Interviewer: A phenylalanine sits on one helix of our target, a NADAR domain-containing protein, with acidic side chains close by. The starting binder is a 63-residue minibinder.

Target sequence: MKETKDFVFFWGKQDVFSNFYYSPFKHQGQLFNWSEQAVMYRKAKLFGADKIAMQIMRAQTPEECKQLGRSRQIPFDDKVWQENREKVYLEVLFDKFSNPKLKSILLKTGSKTLAEASPFDKIWGIGIDCNHPDATNPSKWRGLNLLGKTLEKVRETVTEME

Starting binder: VIDFERFSEEEVEKNRKILERLIAEAAAAERSGDGKATRRRIDRLESRIRLLAIYLAGYRRQQ

Computed backbone of the complex, before any changes:
């Protein structure tokens, strides 16, 4: 995790903002170990893939959760997922960051821009690494940074509830 | 004896008032224009509205 005056860059499962970070939490009455697990469970349920959803609940790693959520046995519709994925992430991450220790870390980022500095992920990350000269210029990012934007929305909500 | 019901009702009322304010702000923002900055502001307001509504619904279920 790299912090500047105006930015927090994260990438990797050791960073609390990562979907692969181990931190048990409740979401909709169920216990999840990773936010990736909860998101993939919600995706499987959205498309009626109950057997895959149960396999996700038994997963031993966040990588397994991601692989199961990509199963061809899910009757996946990309447009429906694109219309729902931001809502799903918002709700899951809100519950994850209701943990007092994680909430404190999120709130300590203040009003800084949260950015997933993945050189490979152009949807959830910025599409460049944190040492790239354009990392601190959002108009030059190569990714949407949906994960960072979602975390900022959670931070604003939690701040207002304080 | 601590009154957990009074404490819970006060917290619910506080957050309900925040929710009402955010809904009013989103409605006002929609009337003020349709630029890129305005759309971003509305999107952030709608996200906060969603999360507070879910919190309040879940809080009532637990009571």
């Amino acid at each position: 995790m790299k912090e500047t005056k105006d930015f927090v860059f994260f990438w990797g499962k050791q960073d609390v903002f990562s979907n692969f970070y181990y931190s048990p939490f409740k979401h909709q009455g169920q216990l999840f170990n990773w936010s990736e697990q909860a998101v993939m469970y919600r995706k499987a349920k959205l498309f009626g893939a109950d057997k895959i959803a149960m396999q996700i609940m038994r997963a031993q790693t966040p990588e397994e959760c991601k692989q199961l959520g990509r199963s061809r046995q899910i009757p996946f519709d990309d447009k429906v997922w694109q219309e729902n994925r931001e809502k799903v992430y918002l709700e899951v991450l809100f519950d994850k960051f209701s943990n007092p220790k994680l909430k404190s870390i999120l709130l300590k980022t203040g009003s800084k821009t949260l950015a997933e500095a993945s050189p490979f992920d152009k949807i959830w990350g910025i599409g460049i690494d944190c040492n790239h000269p354009d990392a601190t210029n959002p108009s030059k990012w190569r990714g949407l940074n949906l994960l960072g934007k979602t975390l900022e929305k959670v931070r604003e909500t939690v701040t207002e509830m304080e | 004896v601590i009154d957990f019901e009074r404490f819970s009702e006060e917290e619910v009322e506080k957050n309900r008032k925040i929710l009402e304010r955010l809904i009013a702000e989103a409605a006002a923002a929609e009337r003020s224009g349709d630029g890129k900055a305005t759309r971003r502001r509305i999107d952030r307001l709608e996200s906060r509205i969603r999360l507070l509504a879910i919190y309040l619904a879940g809080y009532r279920r637990q009571q």

What are the comparisons based on?

Designer: Nothing is measured in a lab; the structures and the verdict on each interface all come from prediction. The starting design has no reliable placement on the target.

Interviewer: What happens with alanine 53 to serine, in the binder's second helix?

Designer: It ranks worse and is dropped. Serine adds a hydroxyl and generally favors helices less than alanine, but neither version docks convincingly, so no contact explains the result.

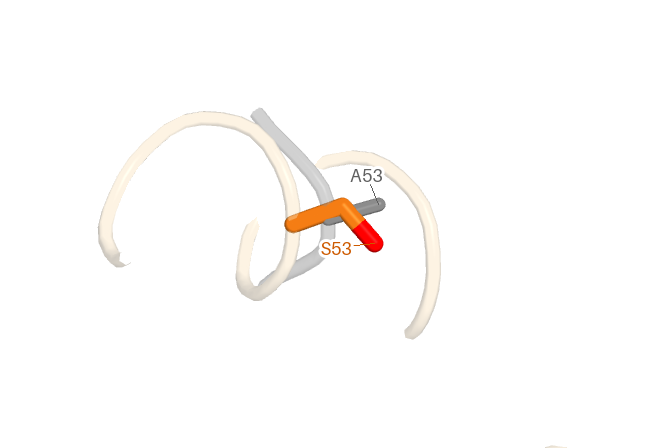
Alanine 53 to serine, with the old side chain gray and the new one orange; target residues, blue in these close-ups, are too distant to appear here. Throughout, dashed lines are the polar contacts of just the one model drawn; the description keeps to bonds found in a majority of the models.

Interviewer: And arginine 48 to aspartate with arginine 50 to tyrosine, on the same helix?

Designer: The pair is predicted to bind worse. It removes positive charge and adds an acid and a ring, but the placement stays uncertain and I cannot separate the effects.

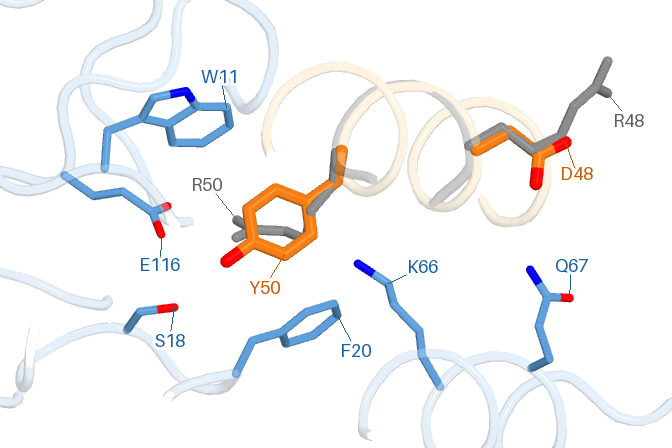
Arginine 48 to aspartate and arginine 50 to tyrosine, with the old binder laid onto the new pose, near target Trp11, Phe20, Lys66 and Glu116.

Interviewer: How about leucine 22 to glutamine, in the first helix?

Designer: Predicted affinity is lower. A hydrophobic side chain becomes polar, though without a dependable pose the cause is unclear.

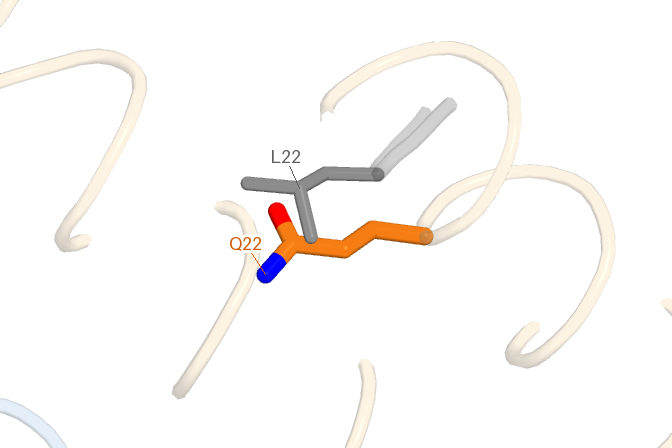
Leucine 22 to glutamine, with the old binder laid onto the new pose and no target residue near enough to draw.

Interviewer: Next door, arginine 21 to glutamate?

Designer: That charge reversal also ranks worse. There are still no trustworthy contacts to interpret, and the starting sequence remains the best design so far.

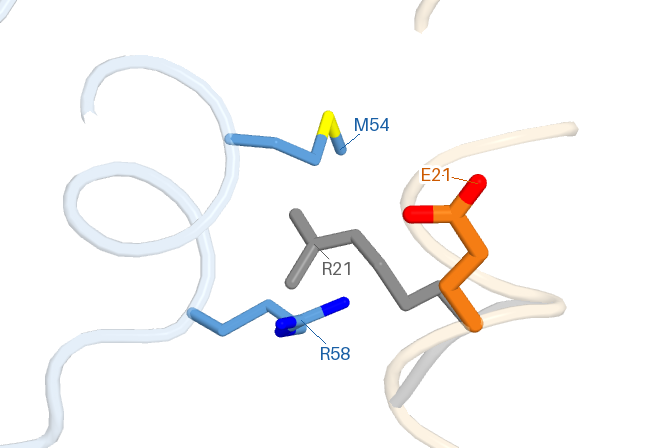
Arginine 21 to glutamate, with the old binder laid onto the new pose, near target Met54 and Arg58.

Interviewer: What does glycine 58 to lysine do, toward the end of the second helix?

Designer: The modelled interface improves greatly. The binder now takes a confident pose, with Lys58 forming a salt bridge to the target's Asp95. Glycine has no side chain to offer that acid, and lysine also suits a helix better, so both effects may contribute. This becomes the best design so far.

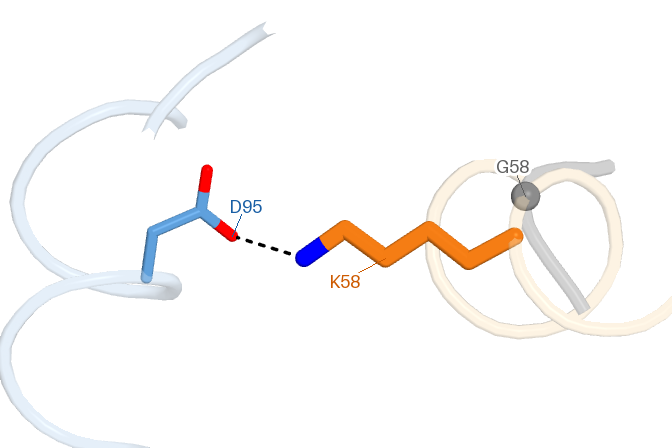
Glycine 58 to lysine, shown with target Asp95.

Interviewer: From there, arginine 50 to leucine?

Designer: It is predicted to bind far worse. Arg50 lies against the target's Lys87 and Glu91, forming a salt bridge with the glutamate despite the lysine's like charge. With leucine, the pose becomes unreliable. I infer that the bridge is worth more than the nearby repulsion costs.

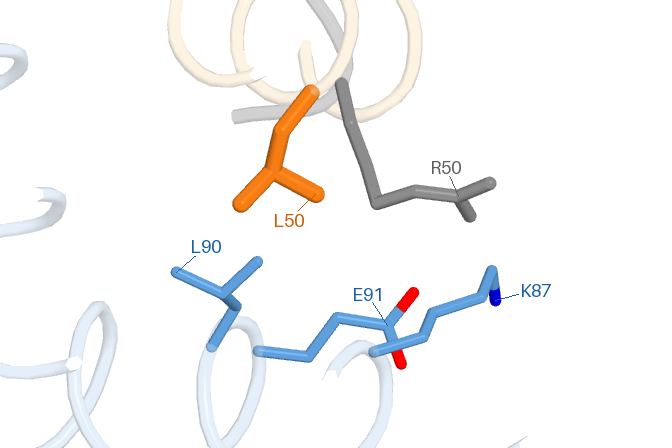
Arginine 50 to leucine, shown with target Lys87, Leu90 and Glu91.

Interviewer: And arginine 48 to methionine?

Designer: Predicted affinity is much lower. Arg48 rests on the target's Glu156 and pairs with both it and Glu160. Methionine is long and flexible but uncharged, and the binder loses its defined placement, which suggests this acidic patch needs a positive partner.

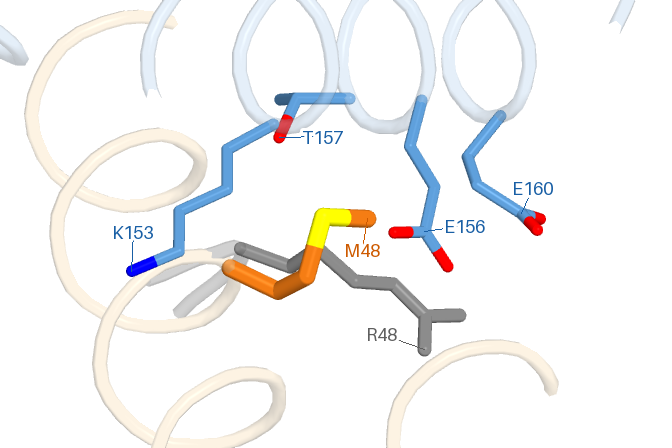
Arginine 48 to methionine, shown with target Lys153, Glu156, Thr157 and Glu160.

Interviewer: What about aspartate 43 to serine together with arginine 61 to alanine?

Designer: The ranking is essentially unchanged, so neither is kept. Asp43, in the second helix, forms a salt bridge with the target's Lys153, which serine only grazes. Position 61 has no consistent target contact either way. That bridge looks dispensable, at least in this combination.

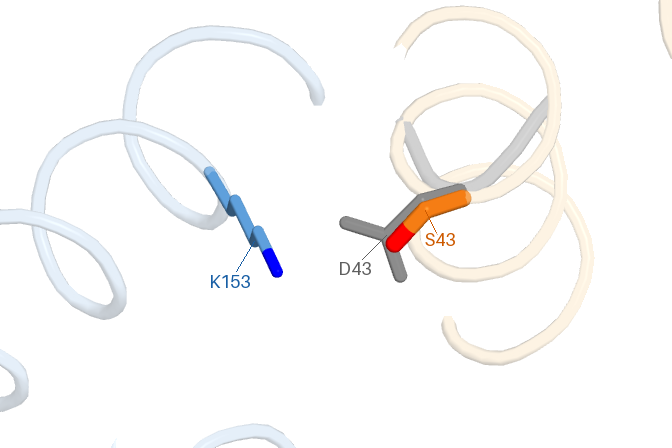
Aspartate 43 to serine, shown with target Lys153.

Interviewer: How does arginine 50 to tyrosine fare on its own?

Designer: The modelled interface deteriorates sharply, and no dependable pose remains. Tyrosine offers bulk and a hydroxyl, but like leucine it cannot form a salt bridge with the target's Glu91, the likely common cause.

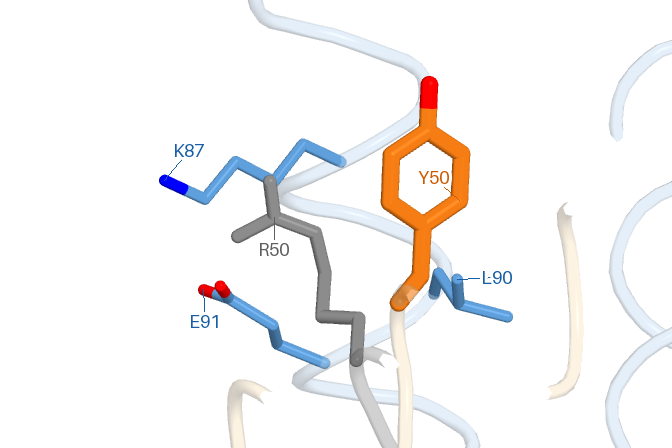
Arginine 50 to tyrosine, shown with target Lys87, Leu90 and Glu91.

Interviewer: And arginine 44 to aspartate, also in the second helix?

Designer: It ranks far worse. Arg44 forms a salt bridge with the target's Glu156, whereas the variant has no settled placement. Aspartate is short and would face that glutamate with a like charge, so it presumably cannot replace the link.

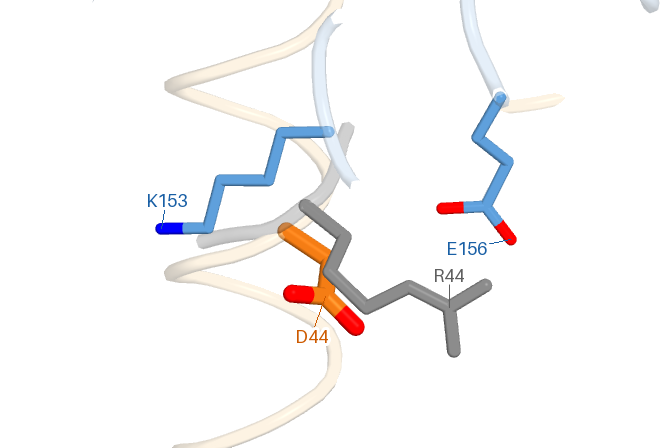
Arginine 44 to aspartate, shown with target Lys153 and Glu156.

Interviewer: In the binder's opening loop, what about isoleucine 2 to tyrosine with phenylalanine 4 to histidine?

Designer: Together they are expected to reduce affinity greatly. Ile2 touches the target's Pro24, Phe25 and Leu31, while Phe4 nestles against Phe25, Ser98, Asn99 and Pro100. The variant docks without confidence. A more polar histidine may suit that niche poorly, but either substitution could be responsible.

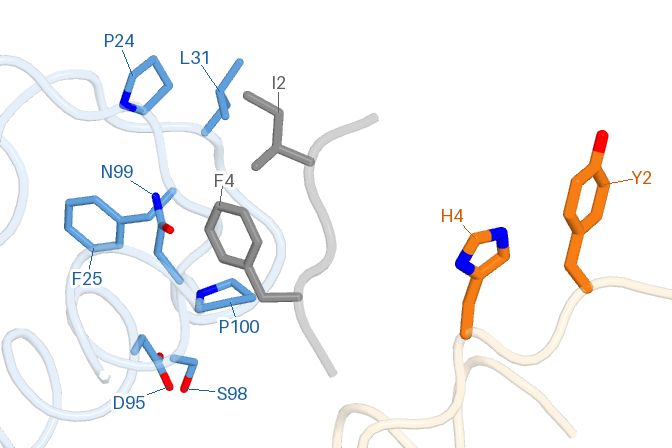
Isoleucine 2 to tyrosine and phenylalanine 4 to histidine, laid onto the earlier design's pose, near target Pro24, Phe25, Leu31 and Pro100.

Interviewer: What of arginine 44 to lysine?

Designer: It is predicted to bind much worse, and the pose is again uncertain even though the charge is preserved. Taken with the aspartate result, this suggests that pairing with the target's Glu156 depends on arginine's reach and broad hydrogen-bonding head.

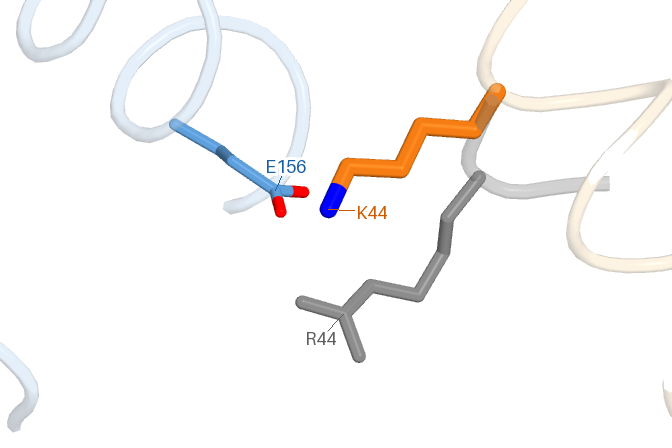
Arginine 44 to lysine, laid onto the earlier design's pose, with target Glu156.

Interviewer: And isoleucine 54 to leucine, in the second helix?

Designer: Predicted affinity stays about level. Both side chains lie against the target's Glu91 and Phe94, so either hydrophobic shape seems to serve. Isoleucine stays.

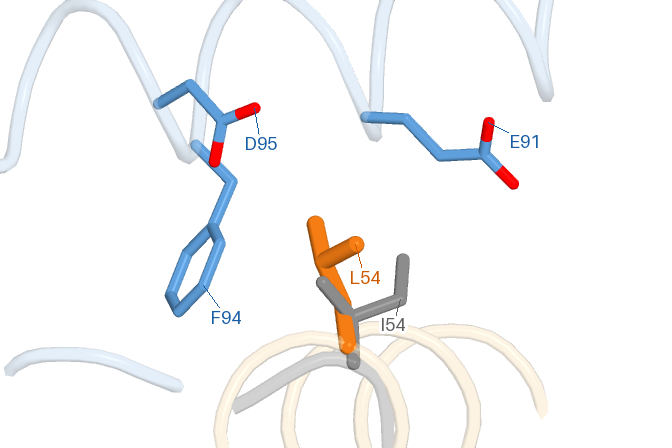
Isoleucine 54 to leucine, shown with target Glu91, Phe94 and Asp95.

Interviewer: How about glutamate 5 to phenylalanine in the loop, plus serine 47 to alanine in the second helix?

Designer: The modelled interface improves, and both are carried forward. Glu5 hydrogen-bonds to the target's Ser98 but sits near the like charge of Asp95. Phe5 removes that pairing of acids and lays its ring against Phe94, Asp95 and Ser98. Where Ser47 only brushes the target's Leu90 and Lys153, Ala47 packs against them. Elsewhere, binder Arg48 gains contact with Thr157, and Ile2 loses Pro24. Better nonpolar packing is a plausible reason, but neither substitution can take the credit alone.

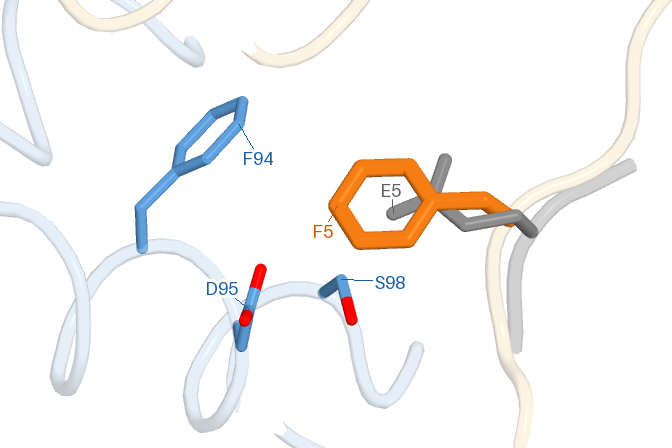
Glutamate 5 to phenylalanine, shown with target Phe94, Asp95 and Ser98.

Interviewer: On that design, isoleucine 2 to tyrosine by itself?

Designer: It is expected to enhance affinity, and it becomes the best design so far. Here Ile2 rests only on the target's Leu31. Tyr2 covers Pro24, Phe25 and Leu31, and its backbone hydrogen-bonds to that of Lys26, which binder Asp3 now touches too. The larger ring probably helps seat the loop along the target's strand. This casts suspicion on histidine in the earlier pair, although the surrounding sequence differs.

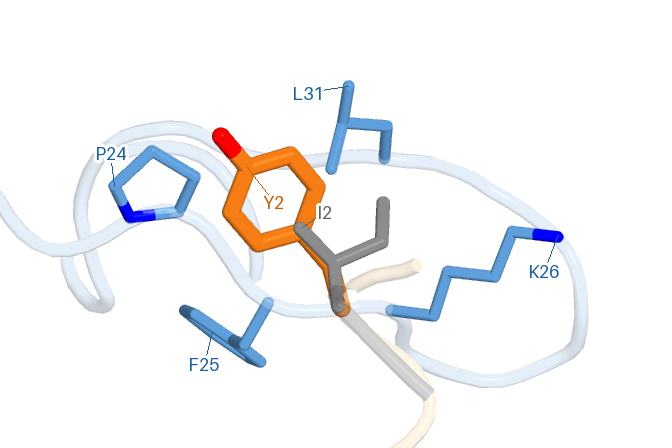
Isoleucine 2 to tyrosine, shown with target Pro24, Phe25, Lys26 and Leu31.

Interviewer: And serine 32 to alanine, in the first helix, with arginine 50 to leucine?

Designer: That variant ranks far worse. Position 32 has no lasting target contact before or after. Leu50 leans on the target's Leu90 in place of bridging to Glu91, and the binder shifts. Arg44, Ala47 and Arg48 pick up contacts around the target's Glu156 and Glu160, while Tyr2 loses Pro24, Phe25 and its backbone bond to Lys26. Given leucine's earlier result, position 50 is the likelier cause.

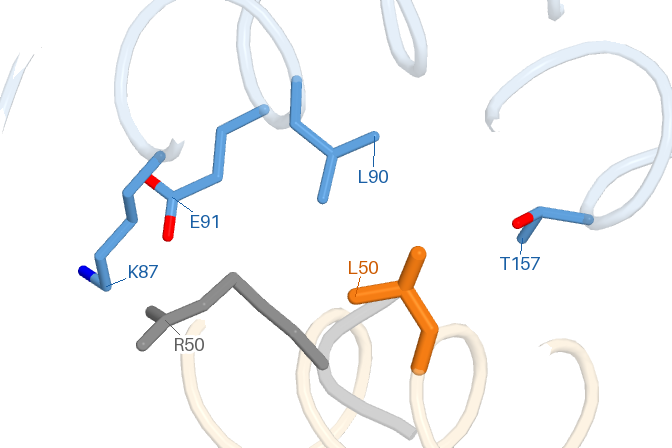
Arginine 50 to leucine, shown with target Lys87, Leu90, Glu91 and Thr157.

Interviewer: What about phenylalanine 4 to histidine with arginine 48 to methionine?

Designer: Predicted affinity is far lower. Phe4 starts in its niche by the target's Phe25 and Pro100, and Arg48 bridges to Glu156 and Glu160, but the variant has no reliable placement. Methionine alone does similar damage in an earlier design, so histidine's share remains unknown.

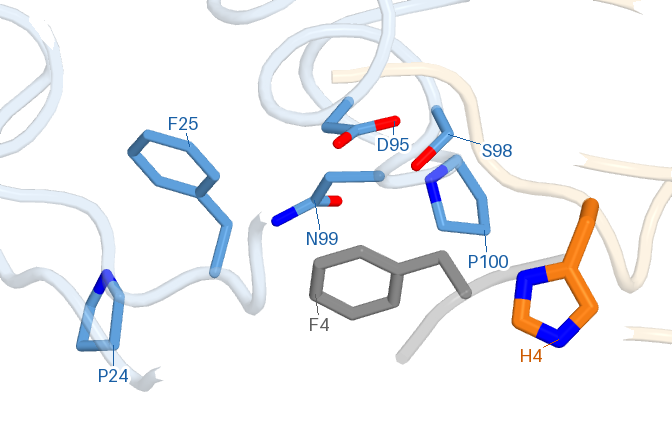
Phenylalanine 4 to histidine, laid onto the earlier design's pose, near target Phe25, Ser98, Asn99 and Pro100.

Interviewer: Which design comes out best overall?

Designer: The one carrying Tyr2, Phe5, Ala47 and Lys58. It has a confident modelled interface and is predicted to bind far better than the start.

Final binder: VYDFFRFSEEEVEKNRKILERLIAEAAAAERSGDGKATRRRIDRLEARIRLLAIYLAKYRRQQ

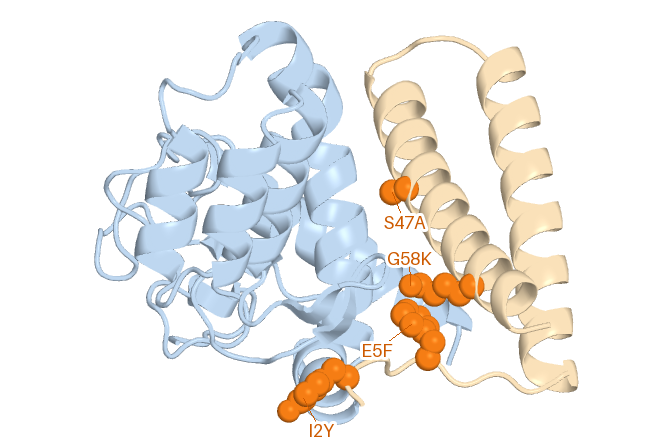
The whole final complex, with the target pale blue, the binder pale orange and the side chains that differ from the start as orange spheres.

Interviewer: So what does this target want from a binder?

Designer: The predictions favor a hydrophobic center bordered by positive side chains. On the binder's second helix, Ala47, Leu51, Ile54 and Tyr55 cover the patch around the target's Leu90 and Phe94, with leucine serving equally at 54. Around them, Lys58 meets Asp95, Arg50 meets Glu91, Arg44 meets Glu156, and Arg48 meets Glu156 and Glu160. The first helix adds Arg21 against Glu160.

In the opening loop, they favor aromatic rings: Tyr2 by the target's Phe25 and Leu31, Phe4 by Pro100, and Phe5 by Phe94, though the evidence for positions 4 and 5 comes only from paired substitutions. They argue against glycine at 58, uncharged replacements at 48 or 50, and giving up arginine at 44, even for lysine.